# Nanobody variants against a DUF4258 domain-containing protein

The surface this nanobody covers on its target, a DUF4258 domain-containing protein, runs from the end of a helix through a short loop onto beta strands. It mixes nonpolar side chains with acidic and small polar ones.

Target sequence: MRFNYGPHALENLVERRLDRAWIERTVIDPDSTELDPNHPQRVRAYRVVPERDGRVLRVVYVPENGGCRIVTAFLDRGRRSRT

Starting nanobody: EVQLVESGGGLVQPGGSLRLSCAASGFSFSDPLYIHWVRRAPGKGEELVARINLFFGMTYYADSVKGRFTISADISKNTAYLQMNSLRVEDTAVYYCARTPKGDMDRNSMDYFDHWGQGTLVTVSS

A model of the two together, with the target as the first chain:
């Protein structure tokens, strides 16, 4: 399985101090997913990140032949933060 | 029209094996979606037994069947399978195949299953 990181996603990794391993596990084994209605080829995937105090990572990706392209990644304050 | 058709159920003795099939039509297993096996035992609610992510190949199993059941898919035949080994009386149930489309999935909920098969009965009994 190949993960292609676009320029925006690479910026996200650095600026937000995200590990590729967190992004890749969120894509392949998410807690939940939803469509992006404005971009039907994109999937929004969500998974808690124990390494970041249980915050929820949101990864947007596009499935492609032999892998996927990572569009954005960030810690989502609202998706699973309802305490 | 999306359809899921289960087959392969029947009567089997404890310790035996069965393989269930879920033949799909109206959509392609090459799409990024999930296939689930759900069972309903007499007098009980629905239990998620197994799930496969068709695009990434990741699988999940309920603790009650781990090590005994195996979910798989053949994309070229548009068919999912549940291999059930070491069957027990408590595995007696109607087994359903169900689909979660690309985009709307929650690992802890069946609310996003948008299509279900008719079910196939598995009876484990002496």
């Amino acid at each position: 399985m190949r993960f292609n990181y676009g320029p925006h996603a690479l910026e996200n990794l650095v600026e937000r101090r995200l590990d590729r391993a967190w992004i890749e596990r969120t894509v392949i084994d998410p807690d939940s997913t939803e469509l992006d209605p404005n971009h039907p080829q994109r999937v929004r995937a969500y998974r808690v990140v124990p390494e970041r105090d249980g915050r929820v990572l949101r990864v947007v990706y596009v499935p492609e032949n032999g892998g996927c392209r990572i569009v954005t990644a960030f810690l989502d304050r609202g998706r699973r933060s309802r305490t | 029209e999306v359809q899921l058709v289960e087959s392969g159920g029947g009567l089997v003795q404890p310790g035996g094996s069965l393989r269930l099939s879920c033949a799909a039509s109206g959509f392609s297993f090459s799409d990024p979606l999930y296939i689930h096996w759900v069972r309903r035992a007499p007098g009980k609610g629905e239990e998620l037994v197994a799930r496969i992510n068709l695009f990434f190949g990741m699988t999940y199993y309920a603790d009650s069947v781990k090590g005994r059941f195996t979910i798989s898919a053949d994309i070229s035949k548009n068919t999912a399978y549940l291999q059930m080994n070491s069957l027990r009386v408590e595995d007696t149930a109607v087994y359903y195949c169900a689909r979660t489309p690309k985009g709307d999935m929650d690992r802890n909920s069946m609310d996003y299953f948008d299509h279900w098969g008719q079910g196939t009965l598995v009876t484990v009994s002496s």

Numbering is sequential along each chain and follows no antibody scheme. The binder's CDR2 loop lies against target Val27, Ile28, Tyr61 and Pro63, while its CDR3 follows the target from Asp29 to Leu35. All structures and outcomes here are computed predictions rather than measurements, and only experiments could confirm them.

## 1. Positions 55 and 105

Mutating binder Phe55 to Ile and Met105 to Thr makes the modelled interaction far weaker than the start's. Originally, Phe55 rests on target Pro63 and Gly67, and Met105 on target Pro30, Ser32 and Thr33. Shorter, branched side chains may fit poorly, but the design cannot be placed reliably and neither mutation is isolated. The start remains the running best.

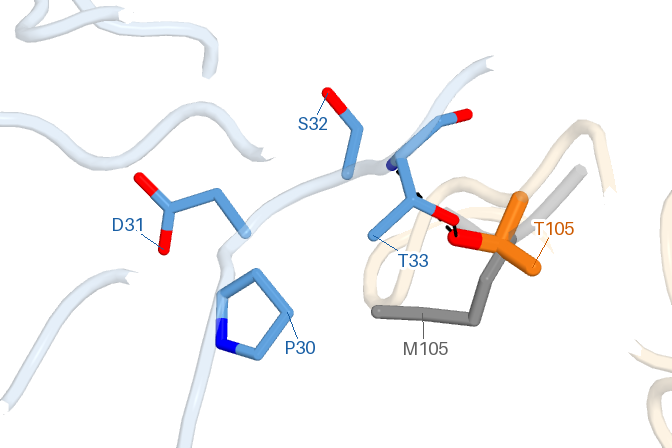
Binder Met105 to Thr beside target Pro30 through Thr33, with the old side chain gray, the new one orange and the target blue. In every panel, a dashed line is a polar contact in that particular model; the text goes by what most predictions agree on, which may be fewer bonds.

## 2. Positions 102 and 107

With binder Lys102 to Thr and Arg107 to Met, predicted binding weakens sharply. In the running best, Lys102 touches target Leu35 and Val43, while Arg107 forms salt bridges with target Asp29 and Asp31. Losing positive charge at an acidic surface is a plausible cause, although no trustworthy pose emerges to check it. Both mutations are set aside.

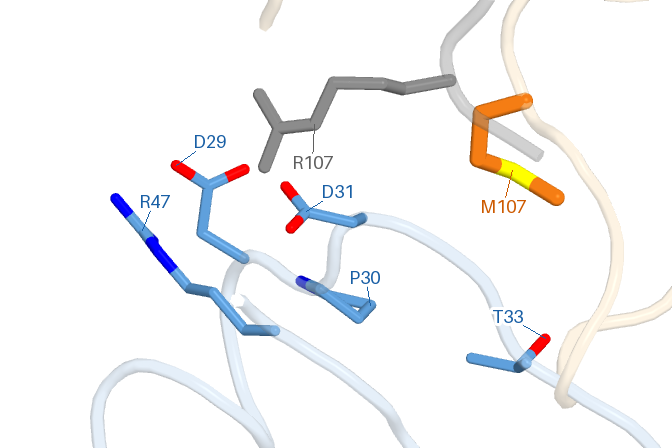
Binder Arg107 to Met, overlaid on the earlier pose, near target Asp29, Asp31 and Arg47.

## 3. Position 105

Binder Met105 to Phe strengthens the modelled interaction. The ring keeps methionine's contacts with target Pro30, Ser32 and Thr33 and adds Asp31. Its backbone still hydrogen-bonds to Thr33, though binder Gly103 loses its own bond there. A broad, flat side chain probably covers this stretch better. This design becomes the running best.

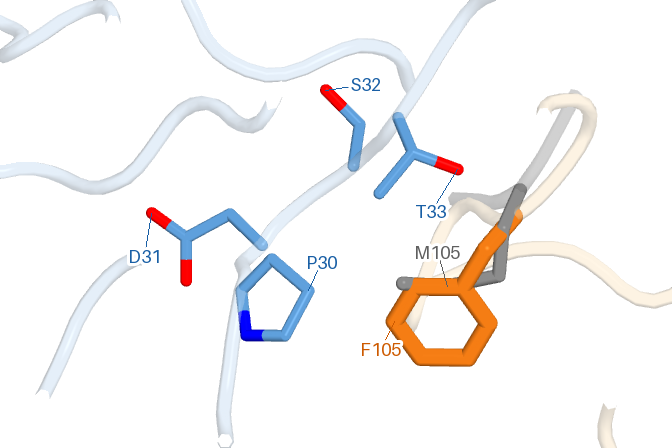
Binder Met105 to Phe beside target Pro30, Asp31, Ser32 and Thr33.

## 4. Position 34

Binder Tyr34 to Phe leaves the modelled interaction essentially unchanged. This CDR1 tyrosine only grazes target Pro30, and phenylalanine makes no lasting contact, so the hydroxyl seems to matter little. Binder Gly103 also loses a backbone bond to target Glu34. Tyr34 stays.

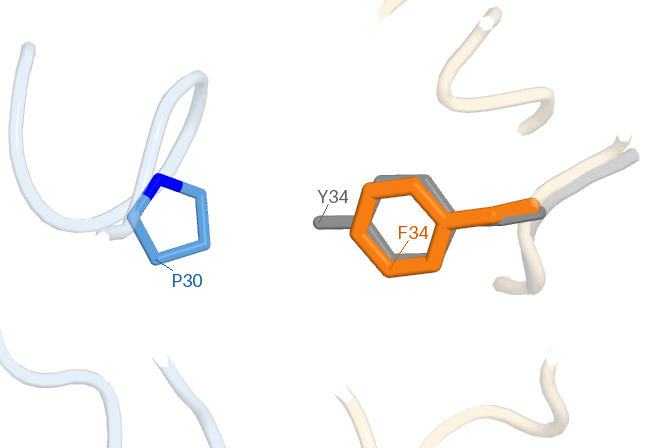
Binder Tyr34 to Phe near target Pro30.

## 5. Positions 58 and 104

With binder Met58 to Lys and Asp104 to Arg, the modelled interaction gets stronger. In the running best, Met58 touches target Ile28; lysine reaches Asp29 as well. Position 104 just brushes target Thr33 before and after. Both mutations make the binder more positive, which may suit the acidic surface, but their contributions cannot be separated. Both carry forward.

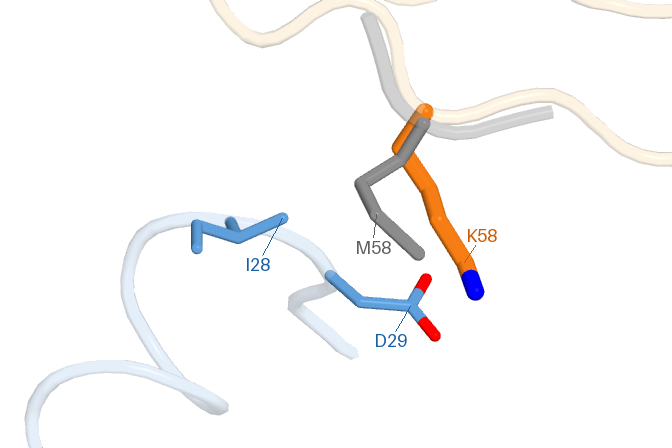
Binder Met58 to Lys beside target Ile28 and Asp29.

## 6. Positions 105 and 107

Binder Phe105 to Leu with Arg107 to Lys gives weaker predicted binding. Leucine gives up the ring's contacts with target Asp31 and Ser32. Lysine retains the Asp31 salt bridge but loses arginine's bridge to target Asp29 and its hydrogen bonds to the Asp29 and Pro30 backbone. Either loss could explain the result, and neither mutation is kept.

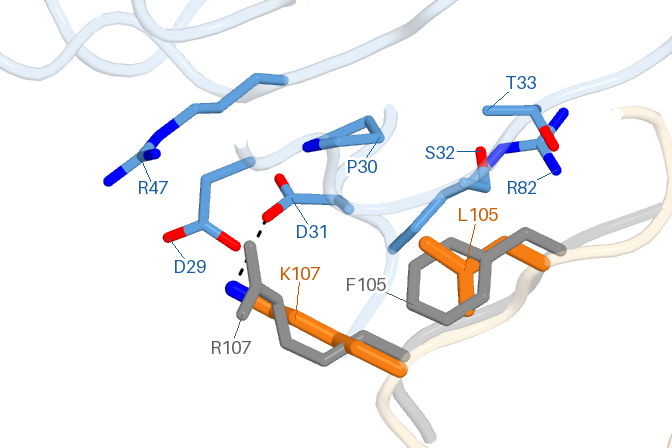
Binder Phe105 to Leu and Arg107 to Lys along target Asp29 through Thr33.

## 7. Positions 55 and 104

After binder Phe55 to Leu and Arg104 to Phe, the computed interaction is about as strong as before. Leucine holds target Pro63 but loses Met1 and Gly67. Phe104 lies against target Glu34, whereas arginine only skims Thr33. These effects may cancel, or both may be small. The running best stands.

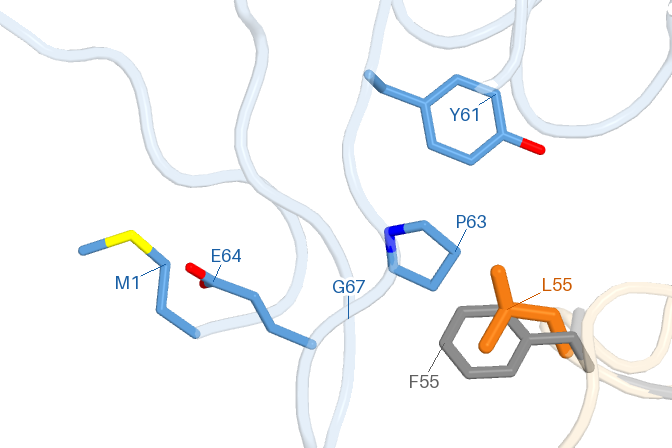
Binder Phe55 to Leu near target Met1, Pro63 and Gly67.

## 8. Positions 55 and 107

Binder Phe55 to His plus Arg107 to Tyr makes little difference to predicted binding. Histidine keeps target Pro63 and trades packing against Met1 and Gly67 for hydrogen bonds to the Glu64 and Gly67 backbone. Tyrosine loses arginine's salt bridges but stays against target Asp31 and reaches Arg82. The new contacts may offset the losses. Neither mutation is adopted.

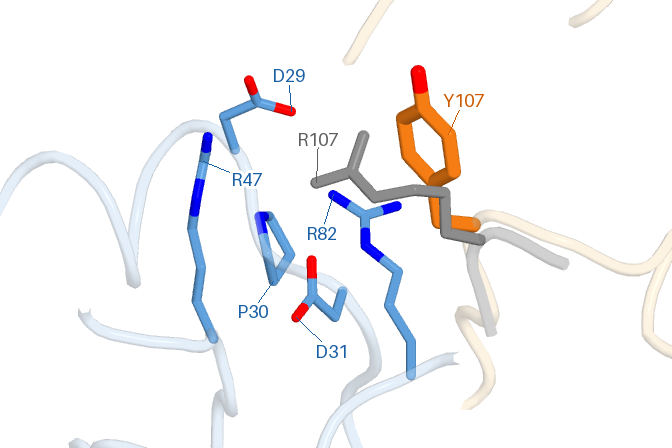
Binder Arg107 to Tyr near target Asp29, Asp31 and Arg82.

## 9. Positions 32 and 106

Binder Pro32 to Glu and Asp106 to Asn together make the modelled interaction stronger. In CDR1, proline sits against target Pro63; glutamate instead lies against target Tyr61 and hydrogen-bonds to it. Position 106 hardly meets target Asp31 and Ser32 in either form, but removing its charge may ease repulsion. Either mutation could be responsible, and both enter the running best.

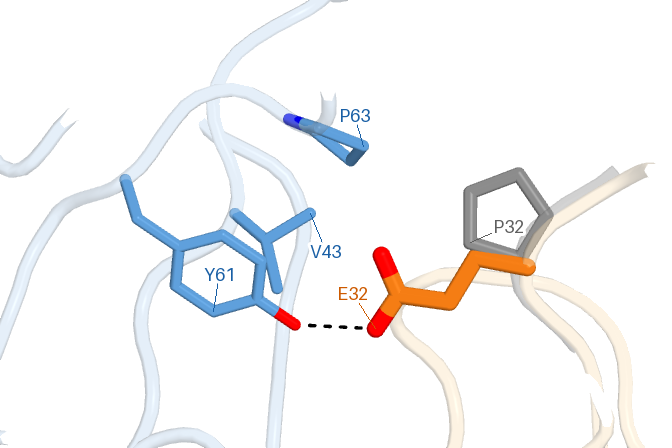
Binder Pro32 to Glu near target Val43, Tyr61 and Pro63.

## 10. Position 102

With binder Lys102 to Ile, predicted binding holds level. Lysine's packing against target Leu35 and Val43 disappears, as do binder Glu32's contacts with target Tyr61. Backbone hydrogen bonds appear from binder Ile102 to target Thr33 and from binder Gly103 to target Leu35, perhaps compensating. Lys102 stays, though its charge appears dispensable.

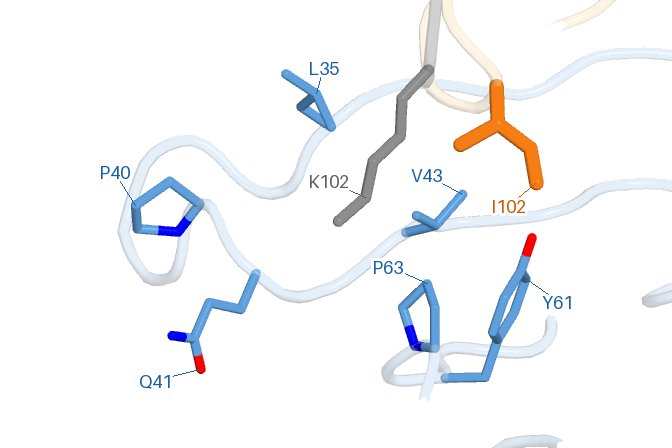
Binder Lys102 to Ile near target Leu35, Val43 and Tyr61.

## 11. Positions 32 and 107

Binder Glu32 to Leu with Arg107 to Met greatly weakens the modelled interaction. Leucine cannot make glutamate's hydrogen bond to target Tyr61 and only grazes that area. Methionine keeps the backbone bond and packing with target Asp31 but loses the salt bridges. Removing polar contacts in both places probably explains the drop, and the pair is discarded.

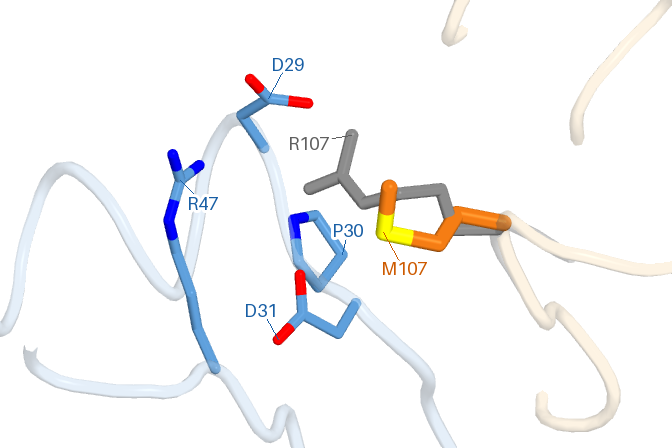
Binder Arg107 to Met beside target Asp29, Pro30, Asp31 and Arg47.

## 12. Position 56

When binder Phe56 is mutated to Leu, the computed interaction gets weaker. The CDR2 ring nestles among target Met1, Val27, Ile28, Tyr61 and Cys68, whereas leucine reaches only Met1 and Tyr61. Contacts also shift elsewhere, but the simplest reading is that leucine underfills this hydrophobic patch. Phe56 is retained.

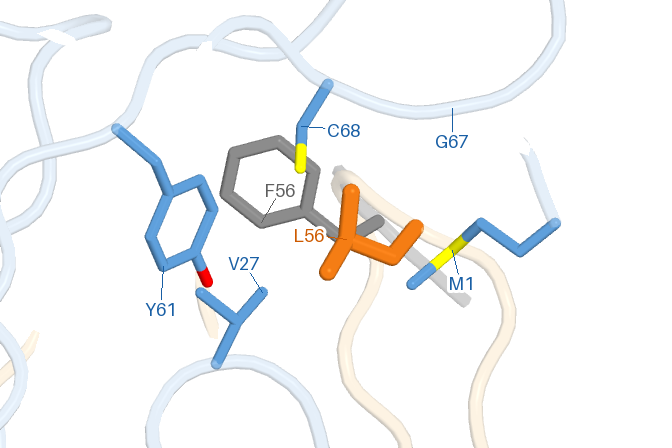
Binder Phe56 to Leu, with the old binder overlaid on the new pose, near target Met1, Val27, Tyr61 and Cys68.

## 13. Positions 104 and 105

Binder Arg104 to Ser and Phe105 to Asp leave predicted binding much weaker. In the running best, both positions hydrogen-bond through their backbones to target Thr33, and the ring covers target Pro30, Asp31 and Thr33. The new pose is too uncertain to interpret, though aspartate would plausibly sacrifice packing and repel Asp31. Both mutations are dropped.

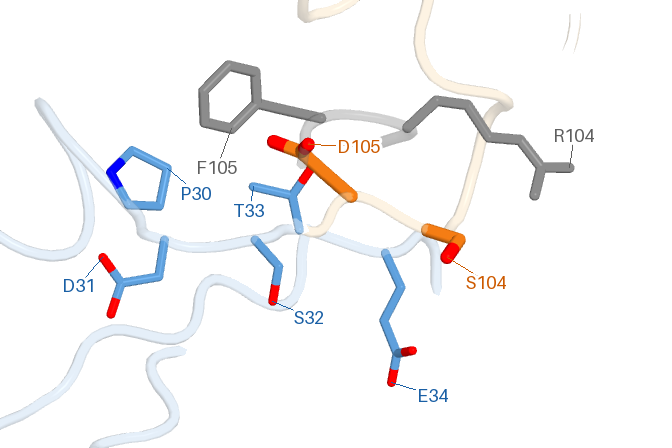
Binder Arg104 to Ser and Phe105 to Asp along target Pro30 through Glu34.

## 14. Positions 55 and 105

Combining binder Phe55 to Asn with Phe105 to Thr makes the modelled interaction far weaker. This removes one ring from target Met1, Pro63 and Gly67 and another from the stretch around target Pro30. Small polar replacements probably bury less surface, but no reliable pose shows their contacts. The running best is unchanged.

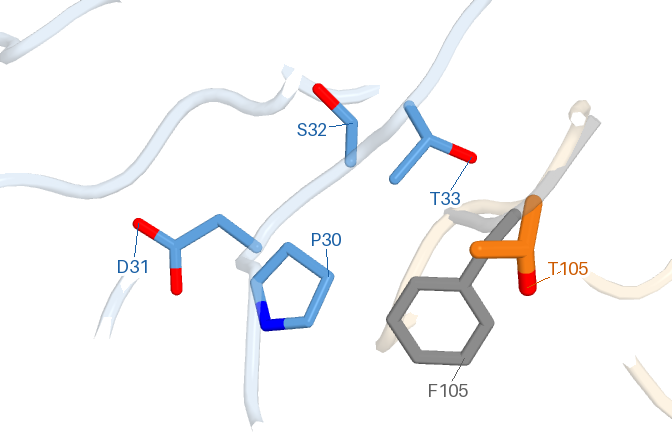
Binder Phe105 to Thr beside target Pro30 through Thr33.

## 15. Position 102

On its own, binder Lys102 to Glu weakens predicted binding severely. Lysine lies against target Leu35 and Val43; glutamate scarcely reaches Val43, and binder Glu32 stops packing against target Tyr61. Isoleucine loses similar contacts without penalty, so negative charge near an acidic surface is the likelier problem. Lys102 remains.

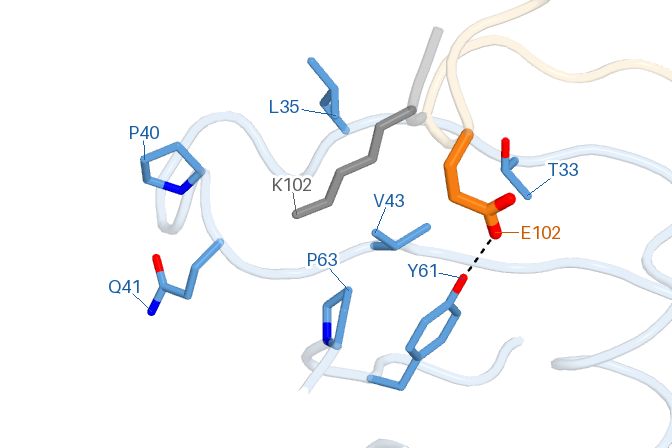
Binder Lys102 to Glu near target Leu35, Pro40 and Val43.

## 16. Positions 53 and 107

With binder Asn53 to Met and Arg107 to Ile, the modelled interaction becomes much weaker. Asn53 has no stable target contact, and methionine only skims target Val27, Ile28 and Tyr61. Isoleucine keeps the backbone bond and packing with target Asp31 but forfeits arginine's salt bridges and side-chain hydrogen bonds. That loss may matter, although the pairing leaves the cause open. Neither mutation is kept.

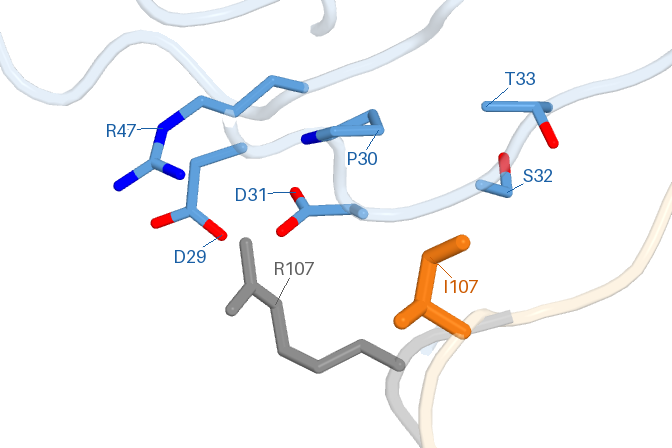
Binder Arg107 to Ile near target Asp29, Pro30, Asp31 and Arg47.

## The final design and what the target favors

Design 9 is the best overall, carrying binder Pro32 to Glu, Met58 to Lys, Asp104 to Arg, Met105 to Phe and Asp106 to Asn. Its modelled interaction is far stronger than the start's, and its interface is predicted with moderate confidence.

Final nanobody: EVQLVESGGGLVQPGGSLRLSCAASGFSFSDELYIHWVRRAPGKGEELVARINLFFGKTYYADSVKGRFTISADISKNTAYLQMNSLRVEDTAVYYCARTPKGRFNRNSMDYFDHWGQGTLVTVSS

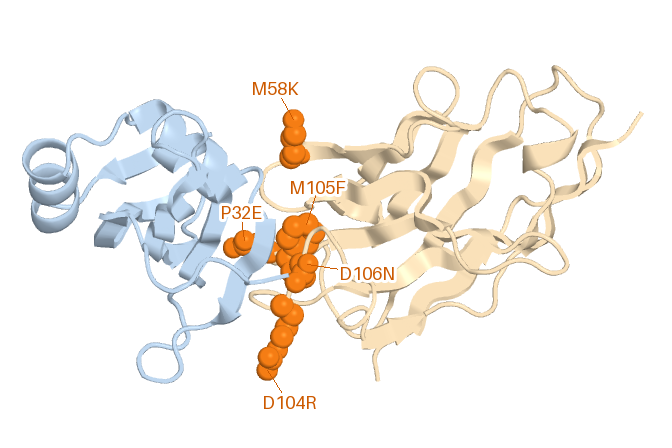
The final complex, with the target pale blue, the binder pale orange and side chains that differ from the start as orange spheres.

The predictions favor aromatic rings at binder positions 56 and 105, each supported by a single mutation. Phe56 fills the hydrophobic patch around target Val27 and Tyr61, while Phe105 covers target Pro30 and Asp31 and pairs its backbone with Thr33.

They also favor arginine at binder position 107, bridging target Asp29 and Asp31, although it is never mutated alone and tyrosine is tolerated alongside binder His55. Binder Lys58 with Arg104, and Glu32 with Asn106, are favored as pairs, which suggests a preference for a more positive CDR3 and a hydrogen-bond partner for target Tyr61. Binder position 55, over target Pro63, accepts Phe, or Leu or His in the combinations tried, and position 102 accepts Lys or Ile.

On the binder, the predictions argue against glutamate at 102 and shrinking Phe56 to leucine. On paired evidence only, they also disfavor small polar residues at 105 and aliphatic ones at 107.